# Editing a minibinder against 8-oxo-dGTP diphosphatase

The target is 8-oxo-dGTP diphosphatase from Actinomycetes.

Target sequence: MTWATCDHGHAHWGRRGAAGLLLAEEGRVLLQLRARWVHRGGTWSIPGGARERGESGVQAALREANEELGLTAHAVDVRGSSTASCGGWTYETVLAVPTRQLDLHDHAESDGHRWVPLAEVEALPLHPSFRTAWSAPGSTIVAFVADSSGTP

Starting binder: NNEKNEVLEKLPPEFREDVIRQLVDMAEDYERTGGKLSRDKREYHVRFLGELARDLGHDSSRNPLAVEKDGVVYIFEVDEERNKLTVYIYR

Predicted complex (target, then binder):
Amino acid sequence: MTWATCDHGHAHWGRRGAAGLLLAEEGRVLLQLRARWVHRGGTWSIPGGARERGESGVQAALREANEELGLTAHAVDVRGSSTASCGGWTYETVLAVPTRQLDLHDHAESDGHRWVPLAEVEALPLHPSFRTAWSAPGSTIVAFVADSSGTP
Amino acid sequence: NNEKNEVLEKLPPEFREDVIRQLVDMAEDYERTGGKLSRDKREYHVRFLGELARDLGHDSSRNPLAVEKDGVVYIFEVDEERNKLTVYIYR
Repeated sequence: MTWATCDHGHAHWGRRGAAGLLLAEEGRVLLQLRARWVHRGGTWSIPGGARERGESGVQAALREANEELGLTAHAVDVRGSSTASCGGWTYETVLAVPTRQLDLHDHAESDGHRWVPLAEVEALPLHPSFRTAWSAPGSTIVAFVADSSGTP
Repeated sequence: NNEKNEVLEKLPPEFREDVIRQLVDMAEDYERTGGKLSRDKREYHVRFLGELARDLGHDSSRNPLAVEKDGVVYIFEVDEERNKLTVYIYR
């Protein structure tokens, strides 16, 4: 199963919901460019994907970041999460900061990654699920990225 | 619009064009490489096709998935267990 219809009648990829890892540092967010040949290729997002059976959102986000960019879990500090939902379907944005300089490698499904300044994020061609999470009312995501610039 | 795309009617309307675009892109990449997809691409495409077929209730082992776009017919023969994909394109 690659999609689910929520209680509001909207279709979402990922039967069990999805999760992604948002890394922030110095007012920037780590985004990856989806390889052009994958679904929704050529769009920018955080590392992430559908949850697997029995996975927490944190587990899914870290697994996807490892698979897509080679990120090791001990190189980041998870600070919380922001969950967007639609009729029971959820997308969990796991909020984290690096604890060291990251050694990242783009795996085959990624065409690159970039630390993107907060102000430039919305100008990119964003994956729809990420755009929804980024723009969600009541979301703490933008504030989390802004706070990473050292502003209390 | 033809009988070949009726299989996609189980998808939400907002996903149909997205799925057709993905399938056409996959087929064109297959053709461009002469069927010599990298292992990672082949694994991704085979998984995508297998999951799609299950969501549609389509038994790909008996009938290849087929779609039509702009008069071009694309036929996908997939074997998930052997990680094999063959694409036929009829213009």

However plausible they look, all structures and binding effects here are computed, not measured.

## Trial 1

Q22F replaces a glutamine in binder helix 2 that touches target H39 and hydrogen-bonds to the backbone of W37 and H39. Predicted binding is much stronger, and this becomes the running best. The new ring rests against target V38 and H39, suggesting that nonpolar contact is worth more here than those hydrogen bonds.

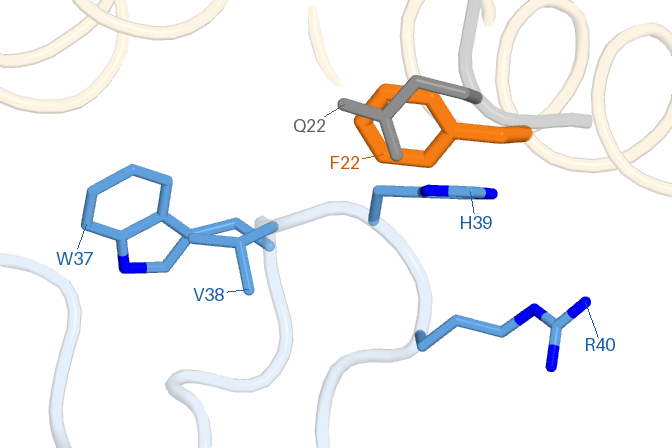
Q22F, with the old side chain gray, the new one orange, and target W37, V38, H39 and R40 blue. Throughout, dashed lines are the polar contacts of just the one model drawn; the description keeps to bonds found in a majority of the models.

## Trial 2

Y44M, E51N and D55V alter helix 3. Binder Y44 contacts target W37, V38 and E109 and hydrogen-bonds to the H39 backbone; binder E51 bonds to the target's M1 backbone, and D55 touches target T2 and W3. The predicted loss is large. The binder cannot be placed reliably, perhaps because several anchors change together.

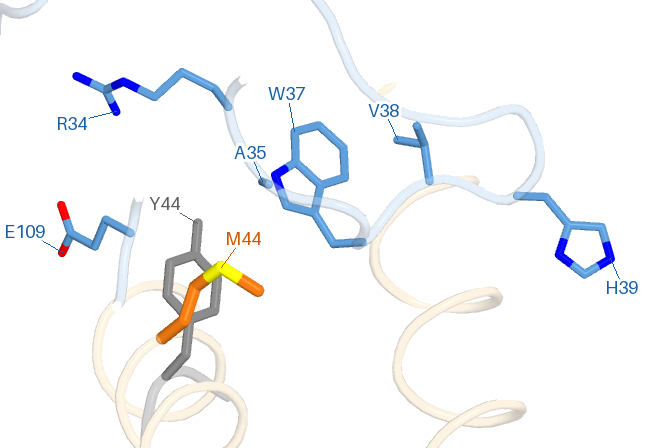
Y44M near target W37, V38, H39 and E109.

## Trial 3

Y44R, R47M and F48Y change that same tyrosine, an arginine salt-bridged to target E109, and a phenylalanine touching target M1 and H39. The variant comes out far behind in the prediction. No dependable binding arrangement emerges, so contacts cannot identify the cause.

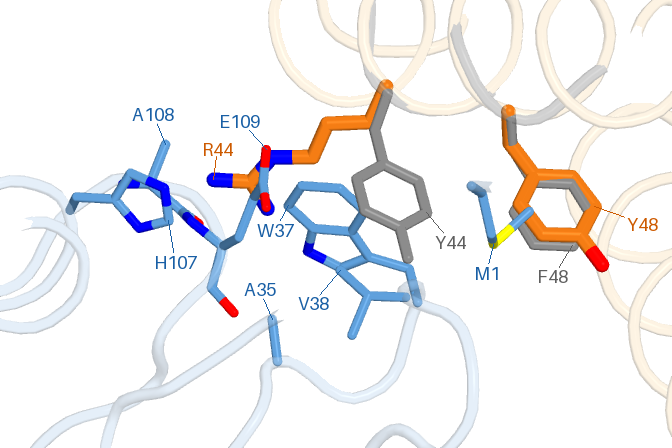
Y44R and F48Y, overlaid on the earlier design's pose, near target M1, W37, V38 and E109.

## Trial 4

F15W, D18T and V19W fall in helix 2. Binder F15 nestles against target W3, A11, H12 and W13; D18 hydrogen-bonds to target H39 and salt-bridges to R40; V19 has no steady partner. Predicted binding is much weaker.

Binder W19 gains a hydrogen bond to target H39, but W15 loses target W13, and T18 makes neither polar link. Contacts with target M1 also vanish. The bulkier rings may displace the binder.

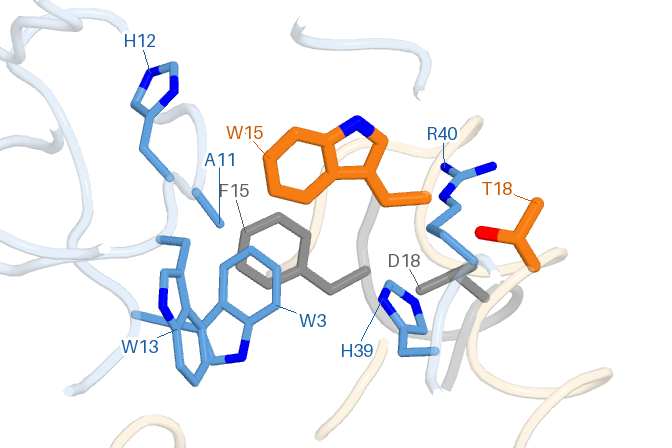
F15W and D18T near target W3, W13, H39 and R40.

## Trial 5

D29F replaces a helix 2 residue with no steady contact, and K41E a helix 3 lysine lying against target W37. The result is a predicted gain, and both edits carry forward. Both new residues touch W37, while binder V19 gains target W13 and binder R21 sits near the like-charged target R40. Aromatic contact and a charge suited to this arginine-rich surface could each contribute.

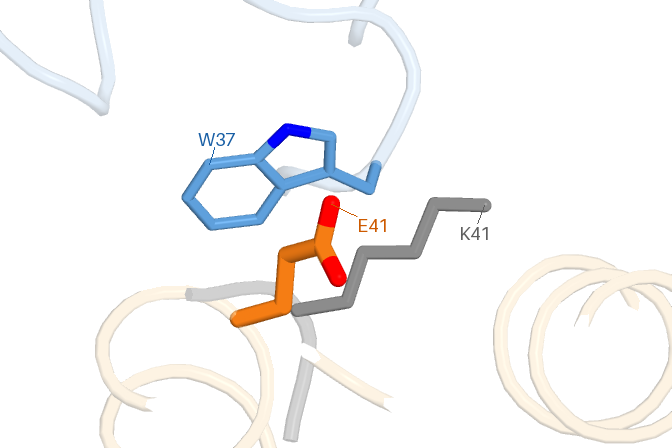
K41E beside target W37.

## Trial 6

D18Q alone changes the aspartate linked to target H39 and R40. It is predicted to be severely damaging. The complex no longer settles into a trustworthy arrangement. Glutamine is longer and neutral, so the site probably depends on aspartate's charge, its short reach, or both.

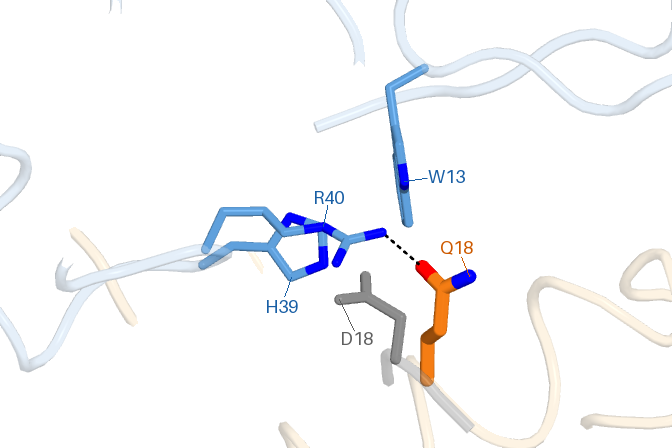
D18Q near target W13, H39 and R40.

## Trial 7

E41A, F48L and D55P replace helix 3 residues touching target W37, M1/H39 and T2/W3, respectively. Together they are predicted to impair binding greatly. The binder's position becomes uncertain. Proline can disrupt a helix, though losing the acids or the ring could also be responsible.

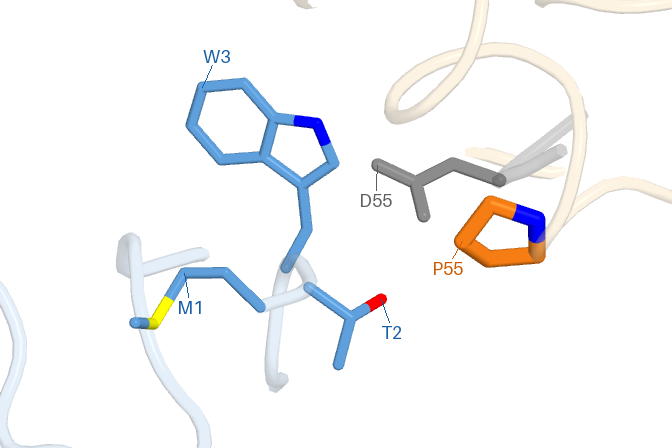
D55P near target M1, T2 and W3.

## Trial 8

E41K restores the original lysine where glutamate touches target W37. A large predicted loss follows. Lysine still touches W37, and small contact shifts elsewhere offer no clear explanation. Longer-range electrostatics may matter, since target R34, R36 and R40 flank W37 in sequence. With binder F29 present, the prediction clearly prefers glutamate.

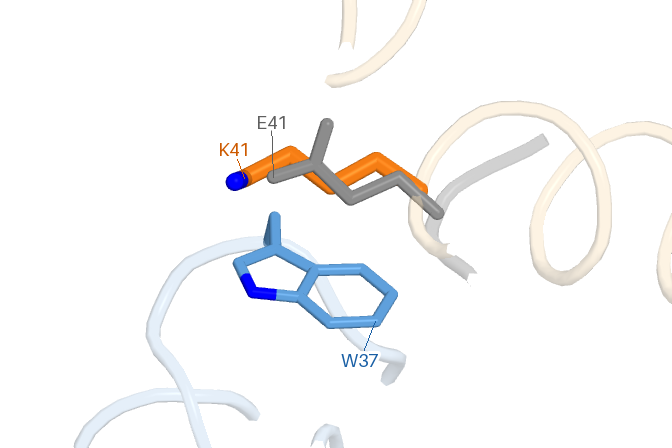
E41K beside target W37.

## Trial 9

F15M, F29M and H45V remove three rings: one against the target's W3/W13 patch, one against its W37, and a helix 3 histidine hydrogen-bonded to the W37 backbone. Predicted binding is far weaker. Both methionines keep their partners and binder D40 gains target W37, but V45 makes no steady contact. The missing hydrogen bond, or flexible chains replacing flat rings, may account for the loss.

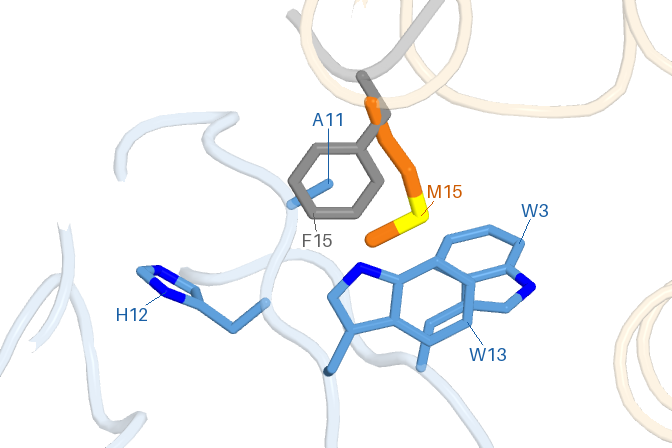
F15M near target W3, A11, H12 and W13.

## Trial 10

P12K, D18Y and F22Q change a loop proline touching target W3 and A11, the aspartate paired with target R40, and the ring against target V38 and H39. The prediction puts this variant far behind. It has no reliable placement. Losing the aspartate may be enough, as trial 6 suggests, but the edits are not separated.

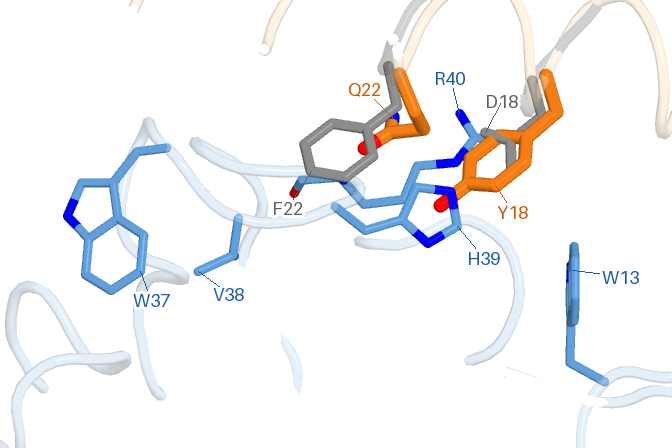
D18Y and F22Q, overlaid on the earlier design's pose, near target W13, V38, H39 and R40.

## Trial 11

E6K changes a helix 1 residue with no steady target contact, while F22Q removes the ring against target V38 and H39. The pair is predicted to be highly damaging. Glutamine touches only H39, without its original hydrogen bonds, and binder V19 loses target W13. This fits trial 1, although E6K's added positive charge may contribute.

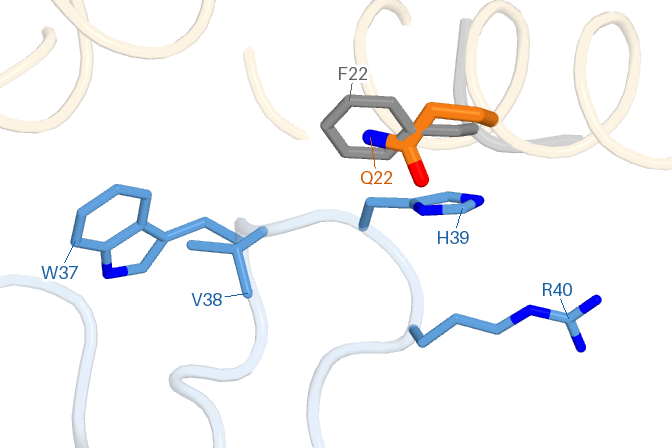
F22Q near target W37, V38, H39 and R40.

## Trial 12

D55E lengthens the acid touching target T2 and W3. It is predicted to be tolerated, with about the same binding, and is not kept. Glutamate retains both contacts and adds a salt bridge to target R15. The cost of ordering a longer side chain may offset that attraction.

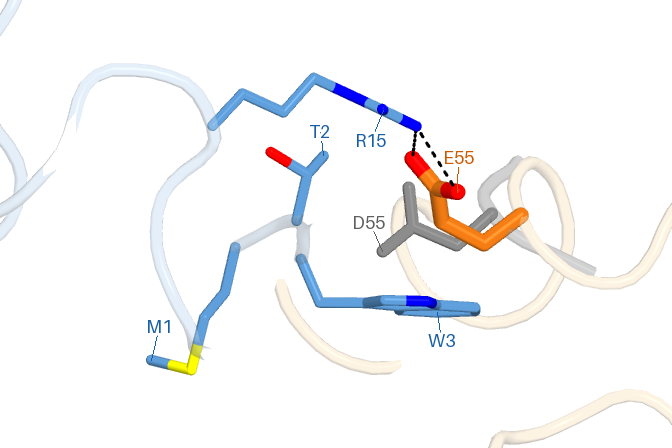
D55E near target M1, T2, W3 and R15.

## Trial 13

E14H, D18L and F48I replace a helix 2 glutamate bonded to the target's A11 backbone, the aspartate linked to target H39 and R40, and the ring touching target M1 and H39. Predicted binding falls sharply. The model finds no convincing complex, plausibly in part because leucine cannot make aspartate's polar links.

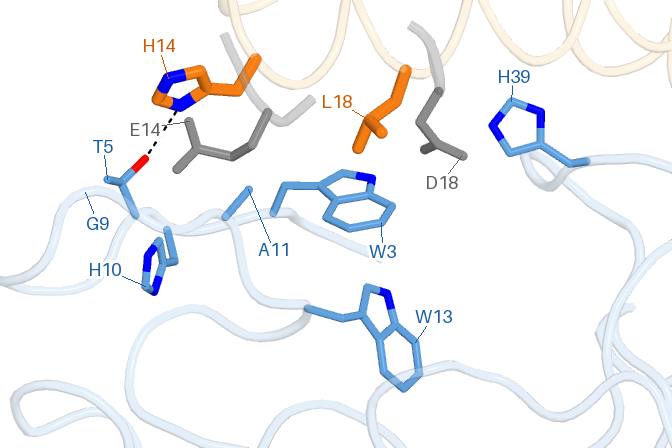
D18L and E14H near target H10, A11, W13 and H39.

## Trial 14

E14D shortens the glutamate that touches target A11 and bonds to its backbone. Predicted binding is essentially unchanged, and the running best stands. Aspartate only grazes target H10, while binder F48 gains target W13. The bond to A11 appears dispensable.

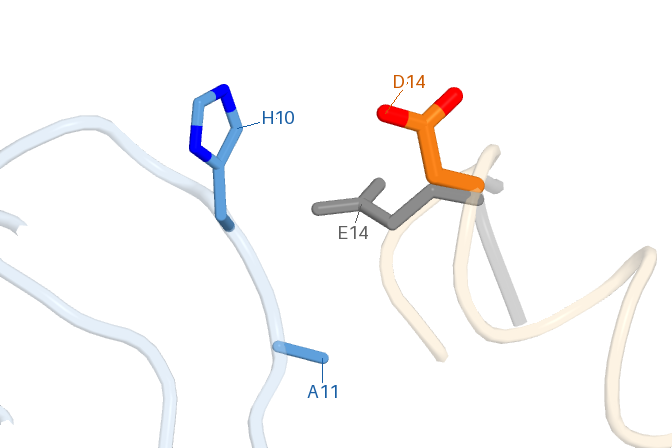
E14D near target H10 and A11.

## Trial 15

R21K, Y44F and E51R alter the helix 2 arginine near target R40 and the residues hydrogen-bonded to the target backbone at H39 and M1. The predicted loss is large. How the binder would sit is unclear. Removing tyrosine's hydroxyl and reversing the glutamate's charge are both plausible causes.

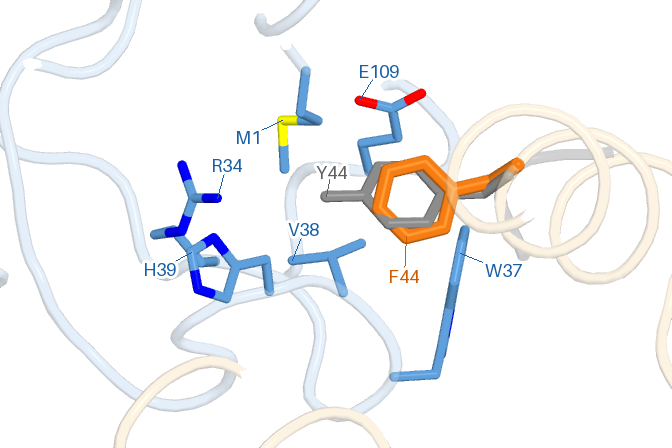
Y44F, overlaid on the earlier design's pose, near target W37, V38, H39 and E109.

## Trial 16

L11K and D55I change a loop leucine and a helix 3 aspartate that both touch target W3. They are predicted to impair binding severely. No credible docking emerges, perhaps because they disturb the surroundings of W3 or make the binder more positive.

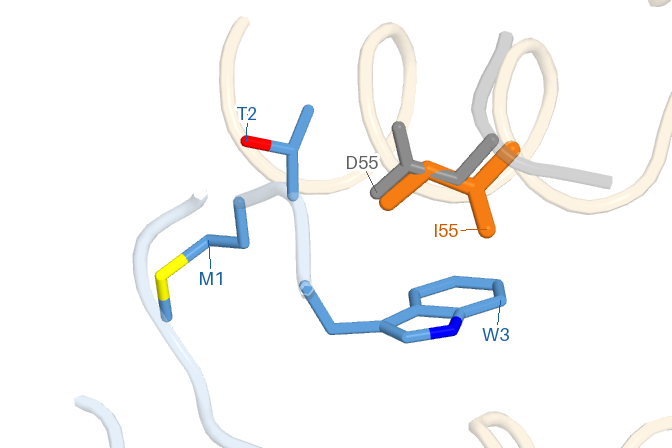
D55I, overlaid on the earlier design's pose, near target M1, T2 and W3.

## Trial 17

E14D, R21E and D25V all lie in helix 2. Binder E14 bonds to target A11, R21 is near target R40, and D25 has no steady partner. The combination comes out ahead in the prediction and becomes the running best.

Binder D14 has no steady contact, while E21 and V25 merely brush target R40 and R36, respectively. Binder D18 gains a hydrogen bond to target W13, and binder R47 loses its salt bridge to target E109. Relieving repulsion near R40 is a plausible reason, but only E14D has been tried alone, with little effect.

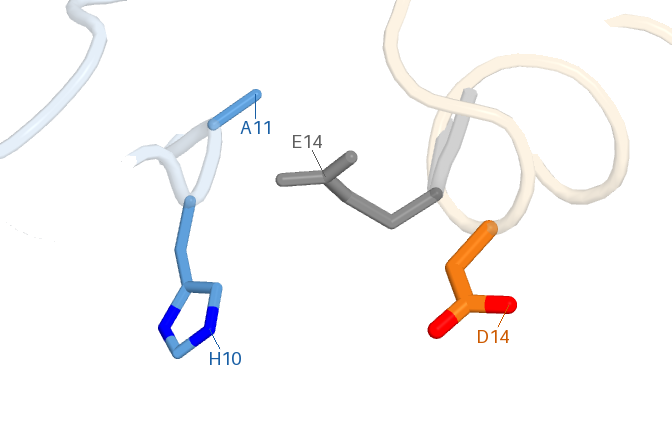
E14D beside target H10 and A11.

## The final design

The overall best comes from trial 17 and carries E14D, R21E, Q22F, D25V, D29F and K41E. Its predicted binding is much stronger than the starting binder's, and its interface is modelled with confidence.

Final sequence: NNEKNEVLEKLPPDFREDVIEFLVVMAEFYERTGGKLSRDEREYHVRFLGELARDLGHDSSRNPLAVEKDGVVYIFEVDEERNKLTVYIYR

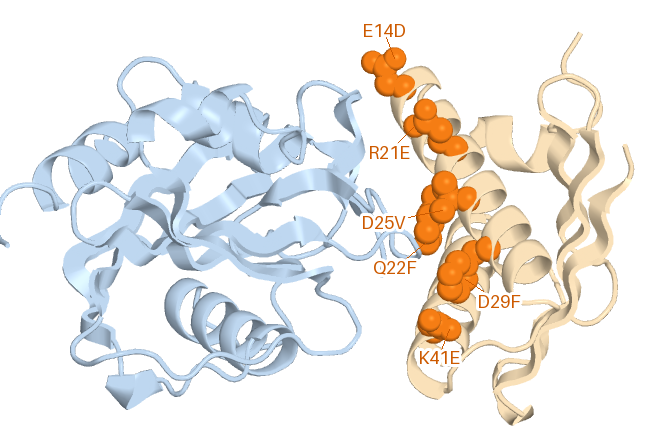
The final complex, with the target pale blue, the binder pale orange, and side chains that differ from the start as orange spheres.

## What this target wants from a binder

The predictions favor a binder that covers both the target's W37–R40 loop and its W3/A11/W13 patch. At the loop, single edits give the clearest guidance for the binder: an aromatic ring at 22, a short acid at 18 to pair with target H39 and R40, and glutamate over lysine at 41.

Support for other binder positions comes from contacts and combined edits. F29 covers target W37, while Y44 and H45 offer rings that hydrogen-bond to the loop's backbone. Nonpolar L11, P12, F15, V19 and F48 cover the patch, and acidic E51 and D55 meet the target's N-terminus. Either acid is tolerated at 14 and 55.

The predictions argue against replacing binder D18, stripping away interface rings, enlarging positions 15 and 19 together, or adding positive charge toward this arginine-rich surface. An extra hydrogen bond or salt bridge does not by itself ensure a predicted gain.